# Variants of a nanobody designed against Entamoeba Arp2/3 subunit 5

The starting design was a 115-residue nanobody modelled against a helical surface of its target, actin-related protein 2/3 complex subunit 5 from Entamoeba. All structures and effects on binding described here were computed, not measured.

Target sequence: MGEEAPAVDYSAVVEKHLGICDQVIKGGMSIEEGLKEMLDVIPLGCKDTGILEKNAEAILSVLASVKEVKESYISTLSVEEQSWLMMYVYKGLGASENKEATIVPPAQIMFKWFNAIYKVGGDGCVMRAVSRRKAL

Starting design: QLQLVESGGGLVQAGGSMRLSCAASRNIEELLMGWHRQAPGKQRELVAKIFGDVTDYADSVKGRFTISRDNTKNTVYLQMNSLKVEDTAVYYCAAEDLDTDEDYWGQGTQVTVSS

This is the structural model for those sequences.
């Protein structure tokens, strides 16, 4: 008799996040709502690089779609979600050196996100993001 | 009001190394710092940027150039290794305030790479 364990369907997570990304870009969902929904469930523990990069593409596409980064985009996120967001910003800044990357977002907007996240989350957010970025 | 002064340029043989410095007149900790270059007859192009510990490089210099900063000296550096003739240019230090979008530029320093 097998035991019940919640298994994360990483492909379903990515499909959901790509759908959220599309809605945000088309104006059907606010950036605040989209970021919170995508950062609520992230593919921690996934070993499939293709899935990890596709999930990152959804998030980075939303980040790259804004012209100005507002602190309200960050302050509505939990402390943990802010750290995940910072991890994706680091991933975006390293994307040009990543052979698996499906998007290389403009560095300028990534720096603006970094600045905004740092102002809200402080040094603790940076330390958490750096210690965890290998998992995503 | 921010003044940027570059130094360290000069003549260097292809394959060689050179380190540029950019001294700022005040604290640069919260500024996006960078290096750009302009070869004769060409548009100025980005070489490298740094904000905090995060860096970004032009494809043409990746693996050869390293940007770094020392906030206690208000100084930014560009370490250039494995230099090529096509790296010949005037190199400019730049700073940007990401909150106001104000830009500051130095006067430039000539780097000449001879074959």
């Amino acid at each position: 008799m097998g035991e019940e364990a919640p298994a994360v369907d990483y492909s379903a997570v990515v499909e959901k996040h790509l759908g959220i990304c599309d809605q945000v870009i088309k104006g059907g969902m606010s950036i605040e709502e989209g970021l919170k929904e995508m950062l609520d469930v992230i593919p921690l523990g996934c070993k499939d690089t293709g899935i990890l990069e596709k999930n990152a593409e959804a998030i980075l596409s939303v980040l790259a779609s804004v012209k100005e980064v507002k602190e309200s985009y960050i302050s509505t996120l939990s402390v943990e979600e802010q750290s995940w967001l910072m991890m994706y910003v680091y991933k975006g800044l390293g994307a040009s050196e990543n052979k698996e990357a499906t998007i290389v977002p403009p560095a300028q907007i990534m720096f603006k996100w970094f600045n905004a996240i740092y102002k809200v989350g402080g040094d603790g957010c940076v330390m958490r993001a750096v210690s965890r970025r290998k998992a995503l | 009001q921010l003044q940027l002064v570059e130094s360290g340029g000069g003549l260097v043989q292809a394959g060689g190394s050179m380190r540029l410095s950019c001294a700022a007149s005040r604290n640069i900790e919260e500024l996006l710092m960078g290096w750009h270059r302009q070869a004769p007859g060409k548009q100025r192009e980005l070489v490298a940027k740094i904000f905090g510990d995060v860096t970004d490089y032009a494809d043409s210099v990746k693996g050869r150039f390293t940007i770094s900063r020392d906030n206690t000296k208000n100084t930014v550096y560009l370490q250039m290794n494995s230099l090529k003739v096509e790296d010949t240019a005037v190199y400019y230090c730049a700073a940007e305030d990401l909150d106001t979008d104000e830009d500051y530029w130095g006067q430039g320093t000539q780097v000449t790479v001879s074959s």

Residues are numbered sequentially along each chain, without an antibody numbering scheme. Target Phe111 lay at the centre of the interface, surrounded by binder Leu32 from CDR1, Lys49, Phe51, Val54 and Asp56 from CDR2, and Leu98 from CDR3. Binder Lys49 and Glu96 hydrogen-bonded to target Gln108, and framework Lys62 to target Ser96. In CDR3, Asp99 and Asp101 formed salt bridges with target Lys119 and Lys112, respectively.

## Trial 1: F51N

In CDR2, Phe51 rested against target Phe111, Phe114 and Asn115, and F51N replaced its ring with a small polar amide. The predicted effect was negative. The variant could not be placed reliably on the target, perhaps because asparagine covers the two target rings poorly.

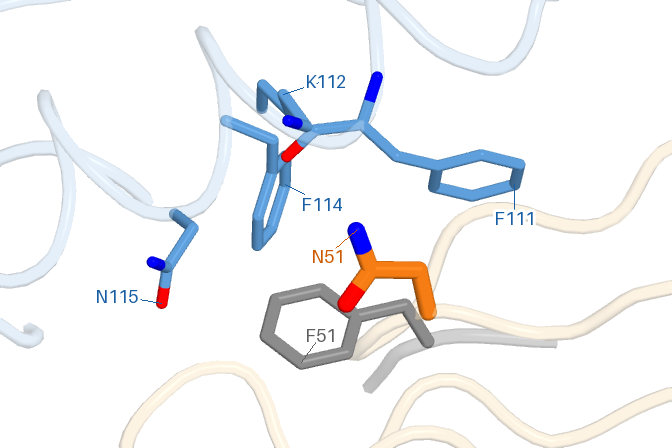
F51N laid onto the earlier pose near target Phe111, Lys112, Phe114 and Asn115, with the old side chain gray, the new one orange and target residues blue. These views use one predicted model apiece and draw its polar contacts as dashes; the description keeps to bonds found in a majority of the models.

## Trial 2: V54F

V54F enlarged a CDR2 valine that touched target Tyr90, Leu93, Phe111 and Phe114. The change was predicted to destabilize the complex. No dependable arrangement emerged, but a rigid phenyl ring may be too bulky for this hydrophobic patch.

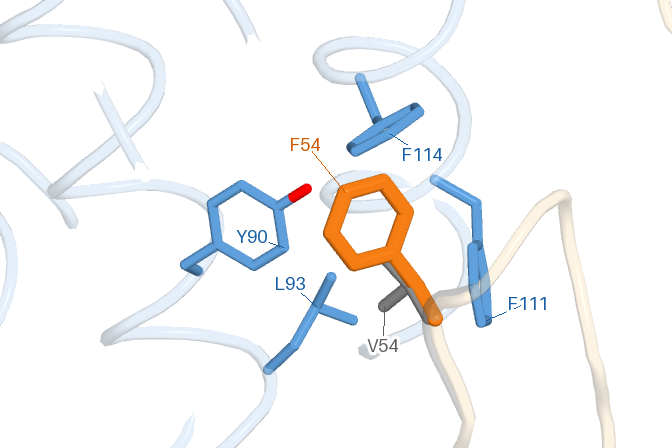
V54F superimposed on the earlier pose, with target Tyr90, Leu93, Phe111 and Phe114.

## Trial 3: E96Y

Glu96 in CDR3, a hydrogen-bond partner of target Gln108, became tyrosine. The calculation disfavored E96Y and left the binding geometry uncertain. Tyrosine can also form hydrogen bonds, but its ring probably cannot put the hydroxyl where the carboxylate had been.

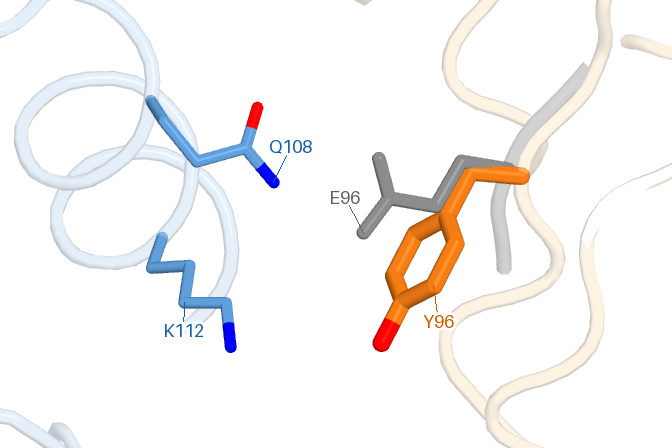
E96Y laid onto the earlier pose beside target Gln108 and Lys112.

## Trial 4: L32I

L32I exchanged the CDR1 leucine touching target Phe111 for its isomer. The predicted effect was negative, so the starting design remained the running best. The new contacts could not be assigned. Isoleucine branches closer to the backbone, which suggests that shape mattered here beyond hydrophobicity alone.

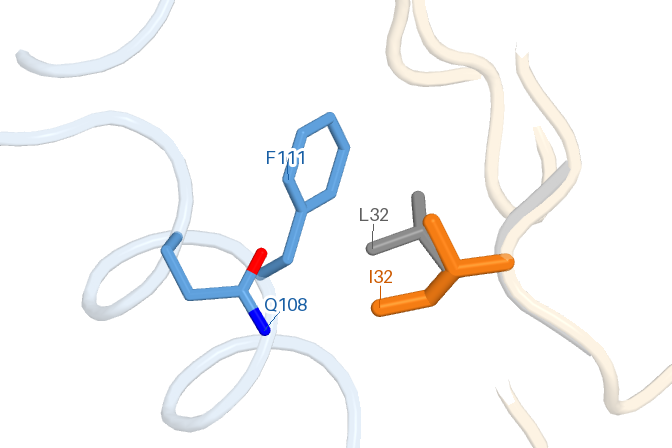
L32I superimposed on the earlier pose near target Gln108 and Phe111.

## Trial 5: E30G

E30G removed the side chain of a CDR1 glutamate that had no persistent contact with the target. The change was predicted to stabilize the complex and was carried forward in the running best. Gly30 made no lasting contact either, so the contacts do not explain the gain. Altered loop flexibility or the loss of a charge may have contributed.

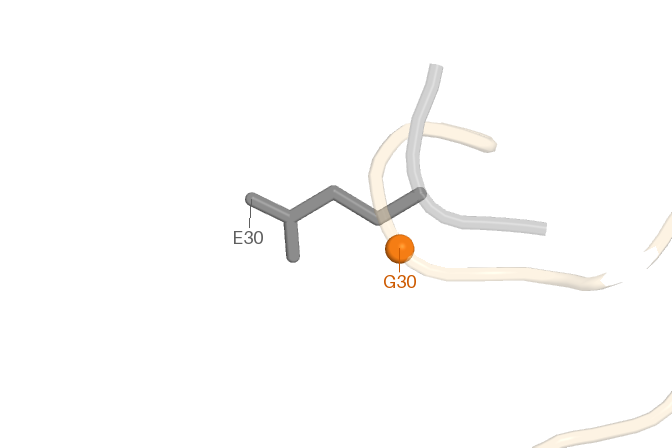
E30G, with no target residue near enough to be drawn.

## Trial 6: L98W

Leu98 in CDR3 lay against target Phe111, Lys112 and Asn115, and L98W put a much larger indole in its place. Relative to the running best, now carrying E30G, the predicted effect was strongly negative. The binder's position became uncertain, possibly because tryptophan could not fit so close to the target helix.

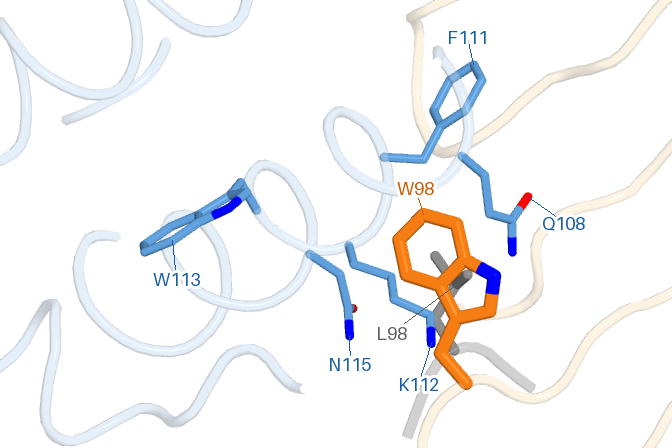
L98W laid onto the earlier pose, with target Gln108, Phe111, Lys112, Trp113 and Asn115.

## Trial 7: L98E

L98E substituted a charged side chain for the same leucine, next to target Phe111, Lys112 and Asn115. It was strongly disfavored by the calculation, which gave no trustworthy placement. Any attraction to Lys112 was probably outweighed by lost nonpolar contact and the cost of partly burying a carboxylate.

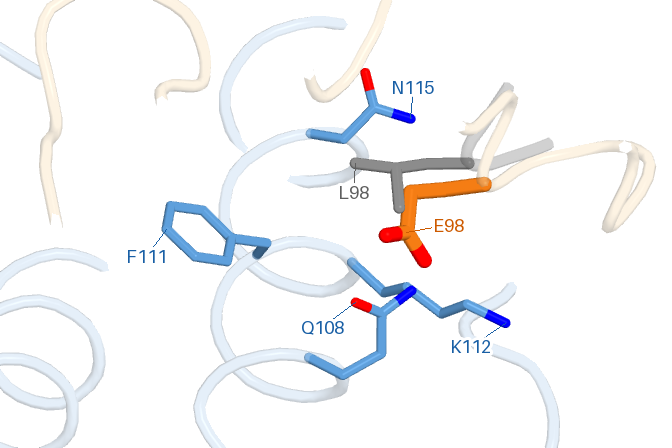
L98E superimposed on the earlier pose, with target Gln108, Phe111, Lys112 and Asn115.

## Trial 8: F51V

F51V kept binder position 51 hydrophobic while removing the ring that met target Phe111, Phe114 and Asn115. The change was predicted to destabilize the complex greatly. Its contacts were uncertain, but valine is likely too short to span the surface that phenylalanine covered.

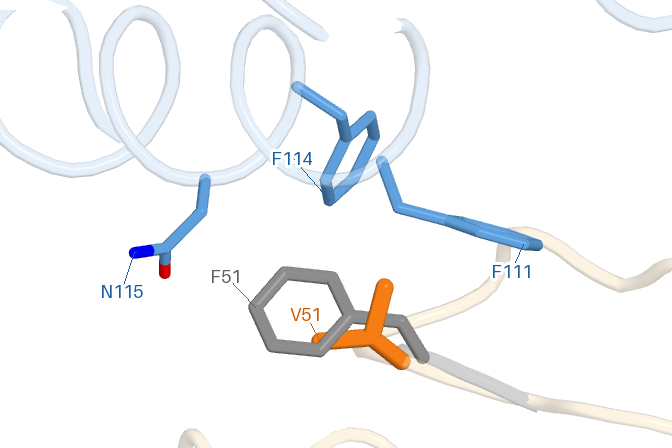
F51V with target Phe111, Phe114 and Asn115.

## Trial 9: D99L

Asp99 in CDR3 hydrogen-bonded to target Asn115 and paired with target Lys119. D99L substituted a nonpolar side chain of similar shape. The predicted effect was large and negative, and no well-defined complex was obtained. Leucine's side chain can make neither polar interaction, a plausible reason for the loss.

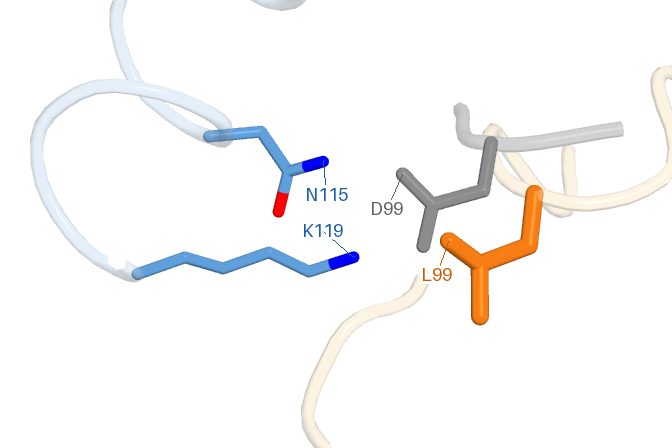
D99L laid onto the earlier pose beside target Asn115 and Lys119.

## Trial 10: D99W

D99W offered target Asn115 and Lys119 a broad aromatic surface in place of their aspartate partner. The calculation strongly disfavored it and could not settle the binder's position. Together with D99L, this suggests that added hydrophobic surface does not compensate for the carboxylate.

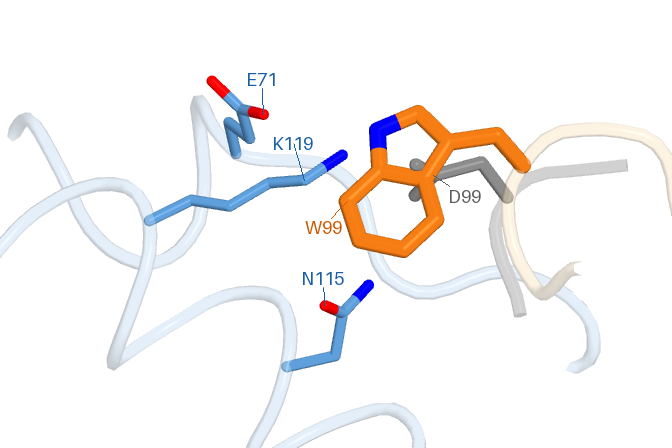
D99W superimposed on the earlier pose near target Glu71, Asn115 and Lys119.

## Trial 11: V54I

V54I added one carbon to the CDR2 valine that touched target Tyr90, Leu93, Phe111 and Phe114. The predicted effect was about neutral, and the running best kept valine. Ile54 reached the same target residues, so the extra carbon appeared to be tolerated without benefit.

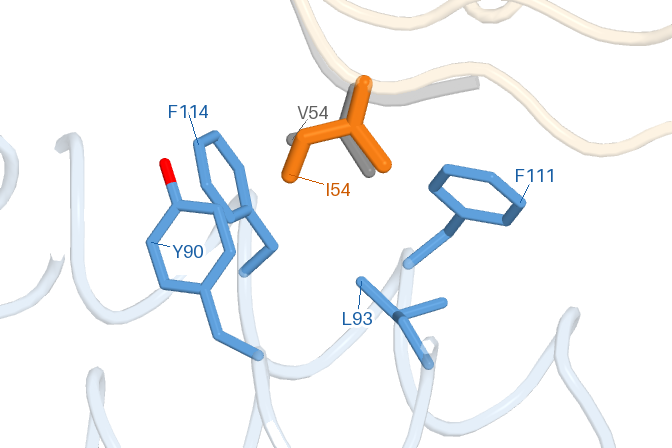
V54I among target Tyr90, Leu93, Phe111 and Phe114.

## Trial 12: V54S

V54S replaced that valine with a small polar residue, facing the same cluster of target aromatics and Leu93. The change was predicted to be strongly destabilizing. No reliable geometry was found. A hydroxyl in this largely nonpolar patch may give up water without gaining a good hydrogen-bond partner.

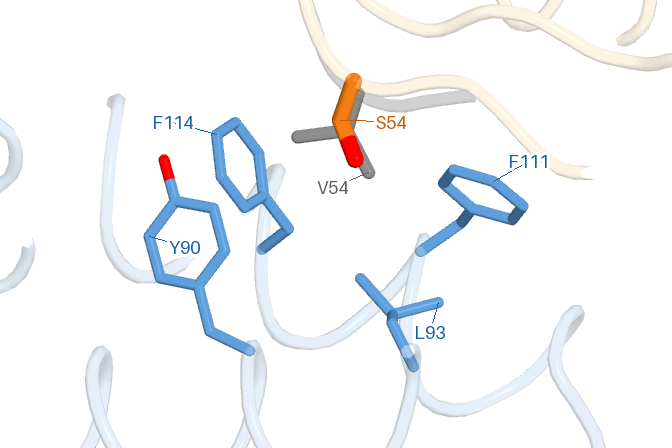
V54S laid onto the earlier pose, with target Tyr90, Leu93, Phe111 and Phe114.

## Trial 13: F51S

F51S put serine where the CDR2 phenylalanine met target Phe111, Phe114 and Asn115. The calculation disfavored it by a wide margin and left its contacts unresolved. Asparagine, valine and serine differ in polarity but all lack the large ring, making its loss the simplest explanation for all three results.

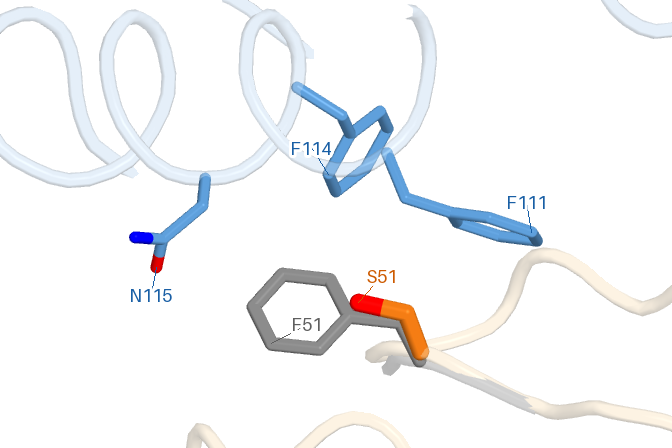
F51S superimposed on the earlier pose near target Phe111, Phe114 and Asn115.

## Trial 14: G52F

Gly52 in CDR2 had no consistent contact with the target, and G52F gave it an aromatic side chain. The predicted effect was strongly positive, and the change joined E30G in the running best. Phe52 lay against target Phe114 and Tyr118, while binder Asp99 gained close packing with its salt-bridge partner, target Lys119. The new ring probably helped by extending the hydrophobic interface one turn further along the target helix.

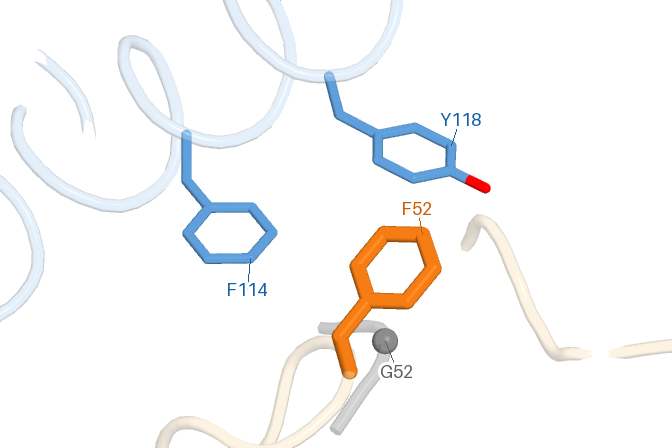
G52F with target Phe114 and Tyr118.

## Trial 15: V54A

With Phe52 in place, V54A trimmed the binder valine touching target Tyr90, Leu93, Phe111 and Phe114 to a methyl side chain. The change was favored by the calculation and was carried forward. Ala54 still touched Tyr90 and Phe114 but no longer reached Leu93 or Phe111. A smaller residue may have let CDR2 settle better now that Phe52 also met Phe114, without the polarity of serine. Alanine was not tried with Gly52, so any dependence on Phe52 remains an inference.

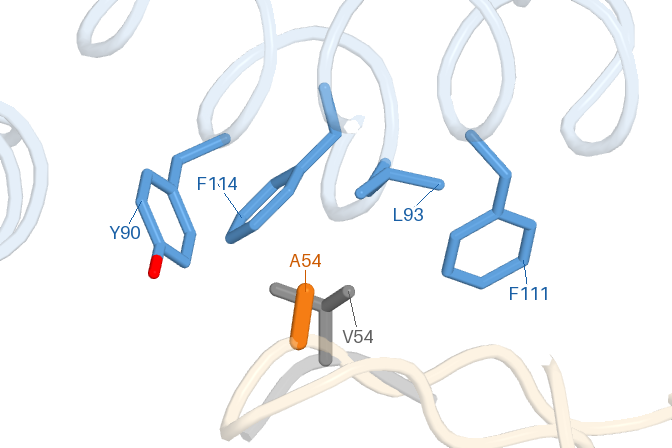
V54A among target Tyr90, Leu93, Phe111 and Phe114.

## Trial 16: A54I

A54I put a larger, branched side chain where binder Ala54 touched target Tyr90 and Phe114. It was predicted to destabilize the complex, and alanine was retained. Ile54 additionally reached target Leu93 and Phe111, but a backbone hydrogen bond between binder Leu98 and target Lys112, present in the running best, was lost. Bulk in CDR2 may thus have shifted the binder at the expense of CDR3.

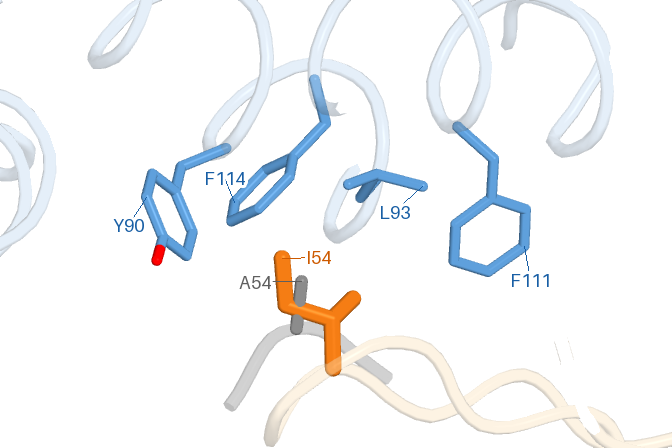
A54I with target Tyr90, Leu93, Phe111 and Phe114.

## Trial 17: D101N

D101N neutralized the CDR3 aspartate that formed a salt bridge with target Lys112. Predicted binding was essentially unchanged, and the running best kept aspartate. Asn101 hydrogen-bonded to the same lysine, suggesting that a polar partner was sufficient here.

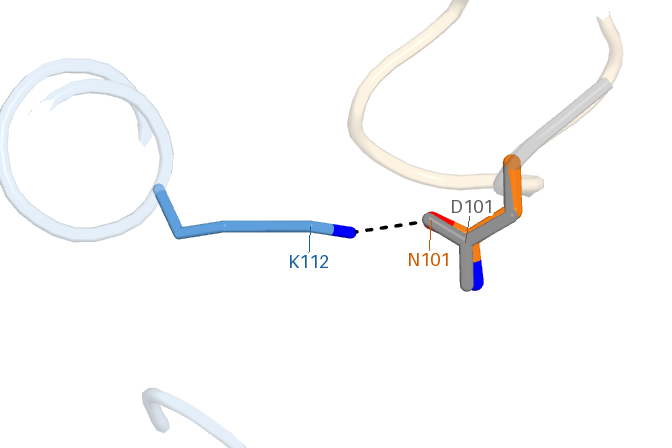
D101N beside target Lys112.

## The best design and what the target favors

The best design overall was that of trial 15, combining E30G, G52F and V54A. The calculation strongly favored it over the start, and its interface was modelled with confidence.

Final design: QLQLVESGGGLVQAGGSMRLSCAASRNIEGLLMGWHRQAPGKQRELVAKIFFDATDYADSVKGRFTISRDNTKNTVYLQMNSLKVEDTAVYYCAAEDLDTDEDYWGQGTQVTVSS

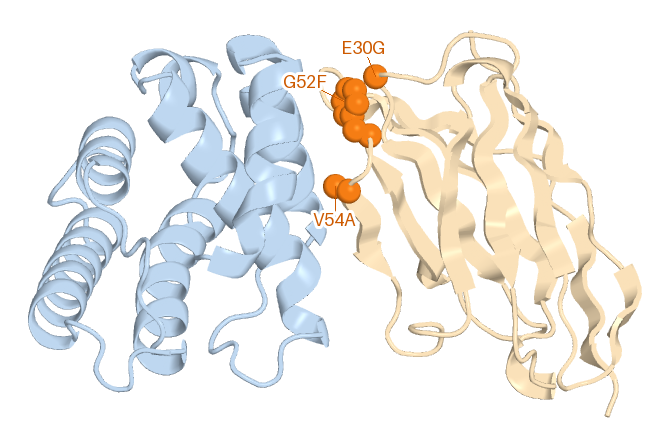
The final complex, with the target pale blue, the binder pale orange and side chains that differ from the start as orange spheres.

Beyond the contacts already described, binder Asp53 rested against and hydrogen-bonded to target Tyr90, and binder Lys62 formed a salt bridge with target Glu97. Neither binder position was varied, so their contributions are unknown.

The predictions favor a binder that covers the target's aromatic surface of Tyr90, Phe111, Phe114 and Tyr118 with well-fitted nonpolar side chains. Phenylalanines at binder positions 51 and 52, leucines at 32 and 98 and, alongside Phe52, a small alanine at 54 served best. Around this core, the predictions favor binder Asp99 facing target Asn115 and Lys119, Glu96 facing target Gln108, and either aspartate or asparagine at 101 facing target Lys112. Glycine was preferred to glutamate at binder position 30 without steady target contact. The calculations argue against shrinking Phe51, placing a large ring or a polar group at 54 or 98, swapping Leu32 for isoleucine, and trading the carboxylates at 96 or 99 for hydrophobic or aromatic side chains.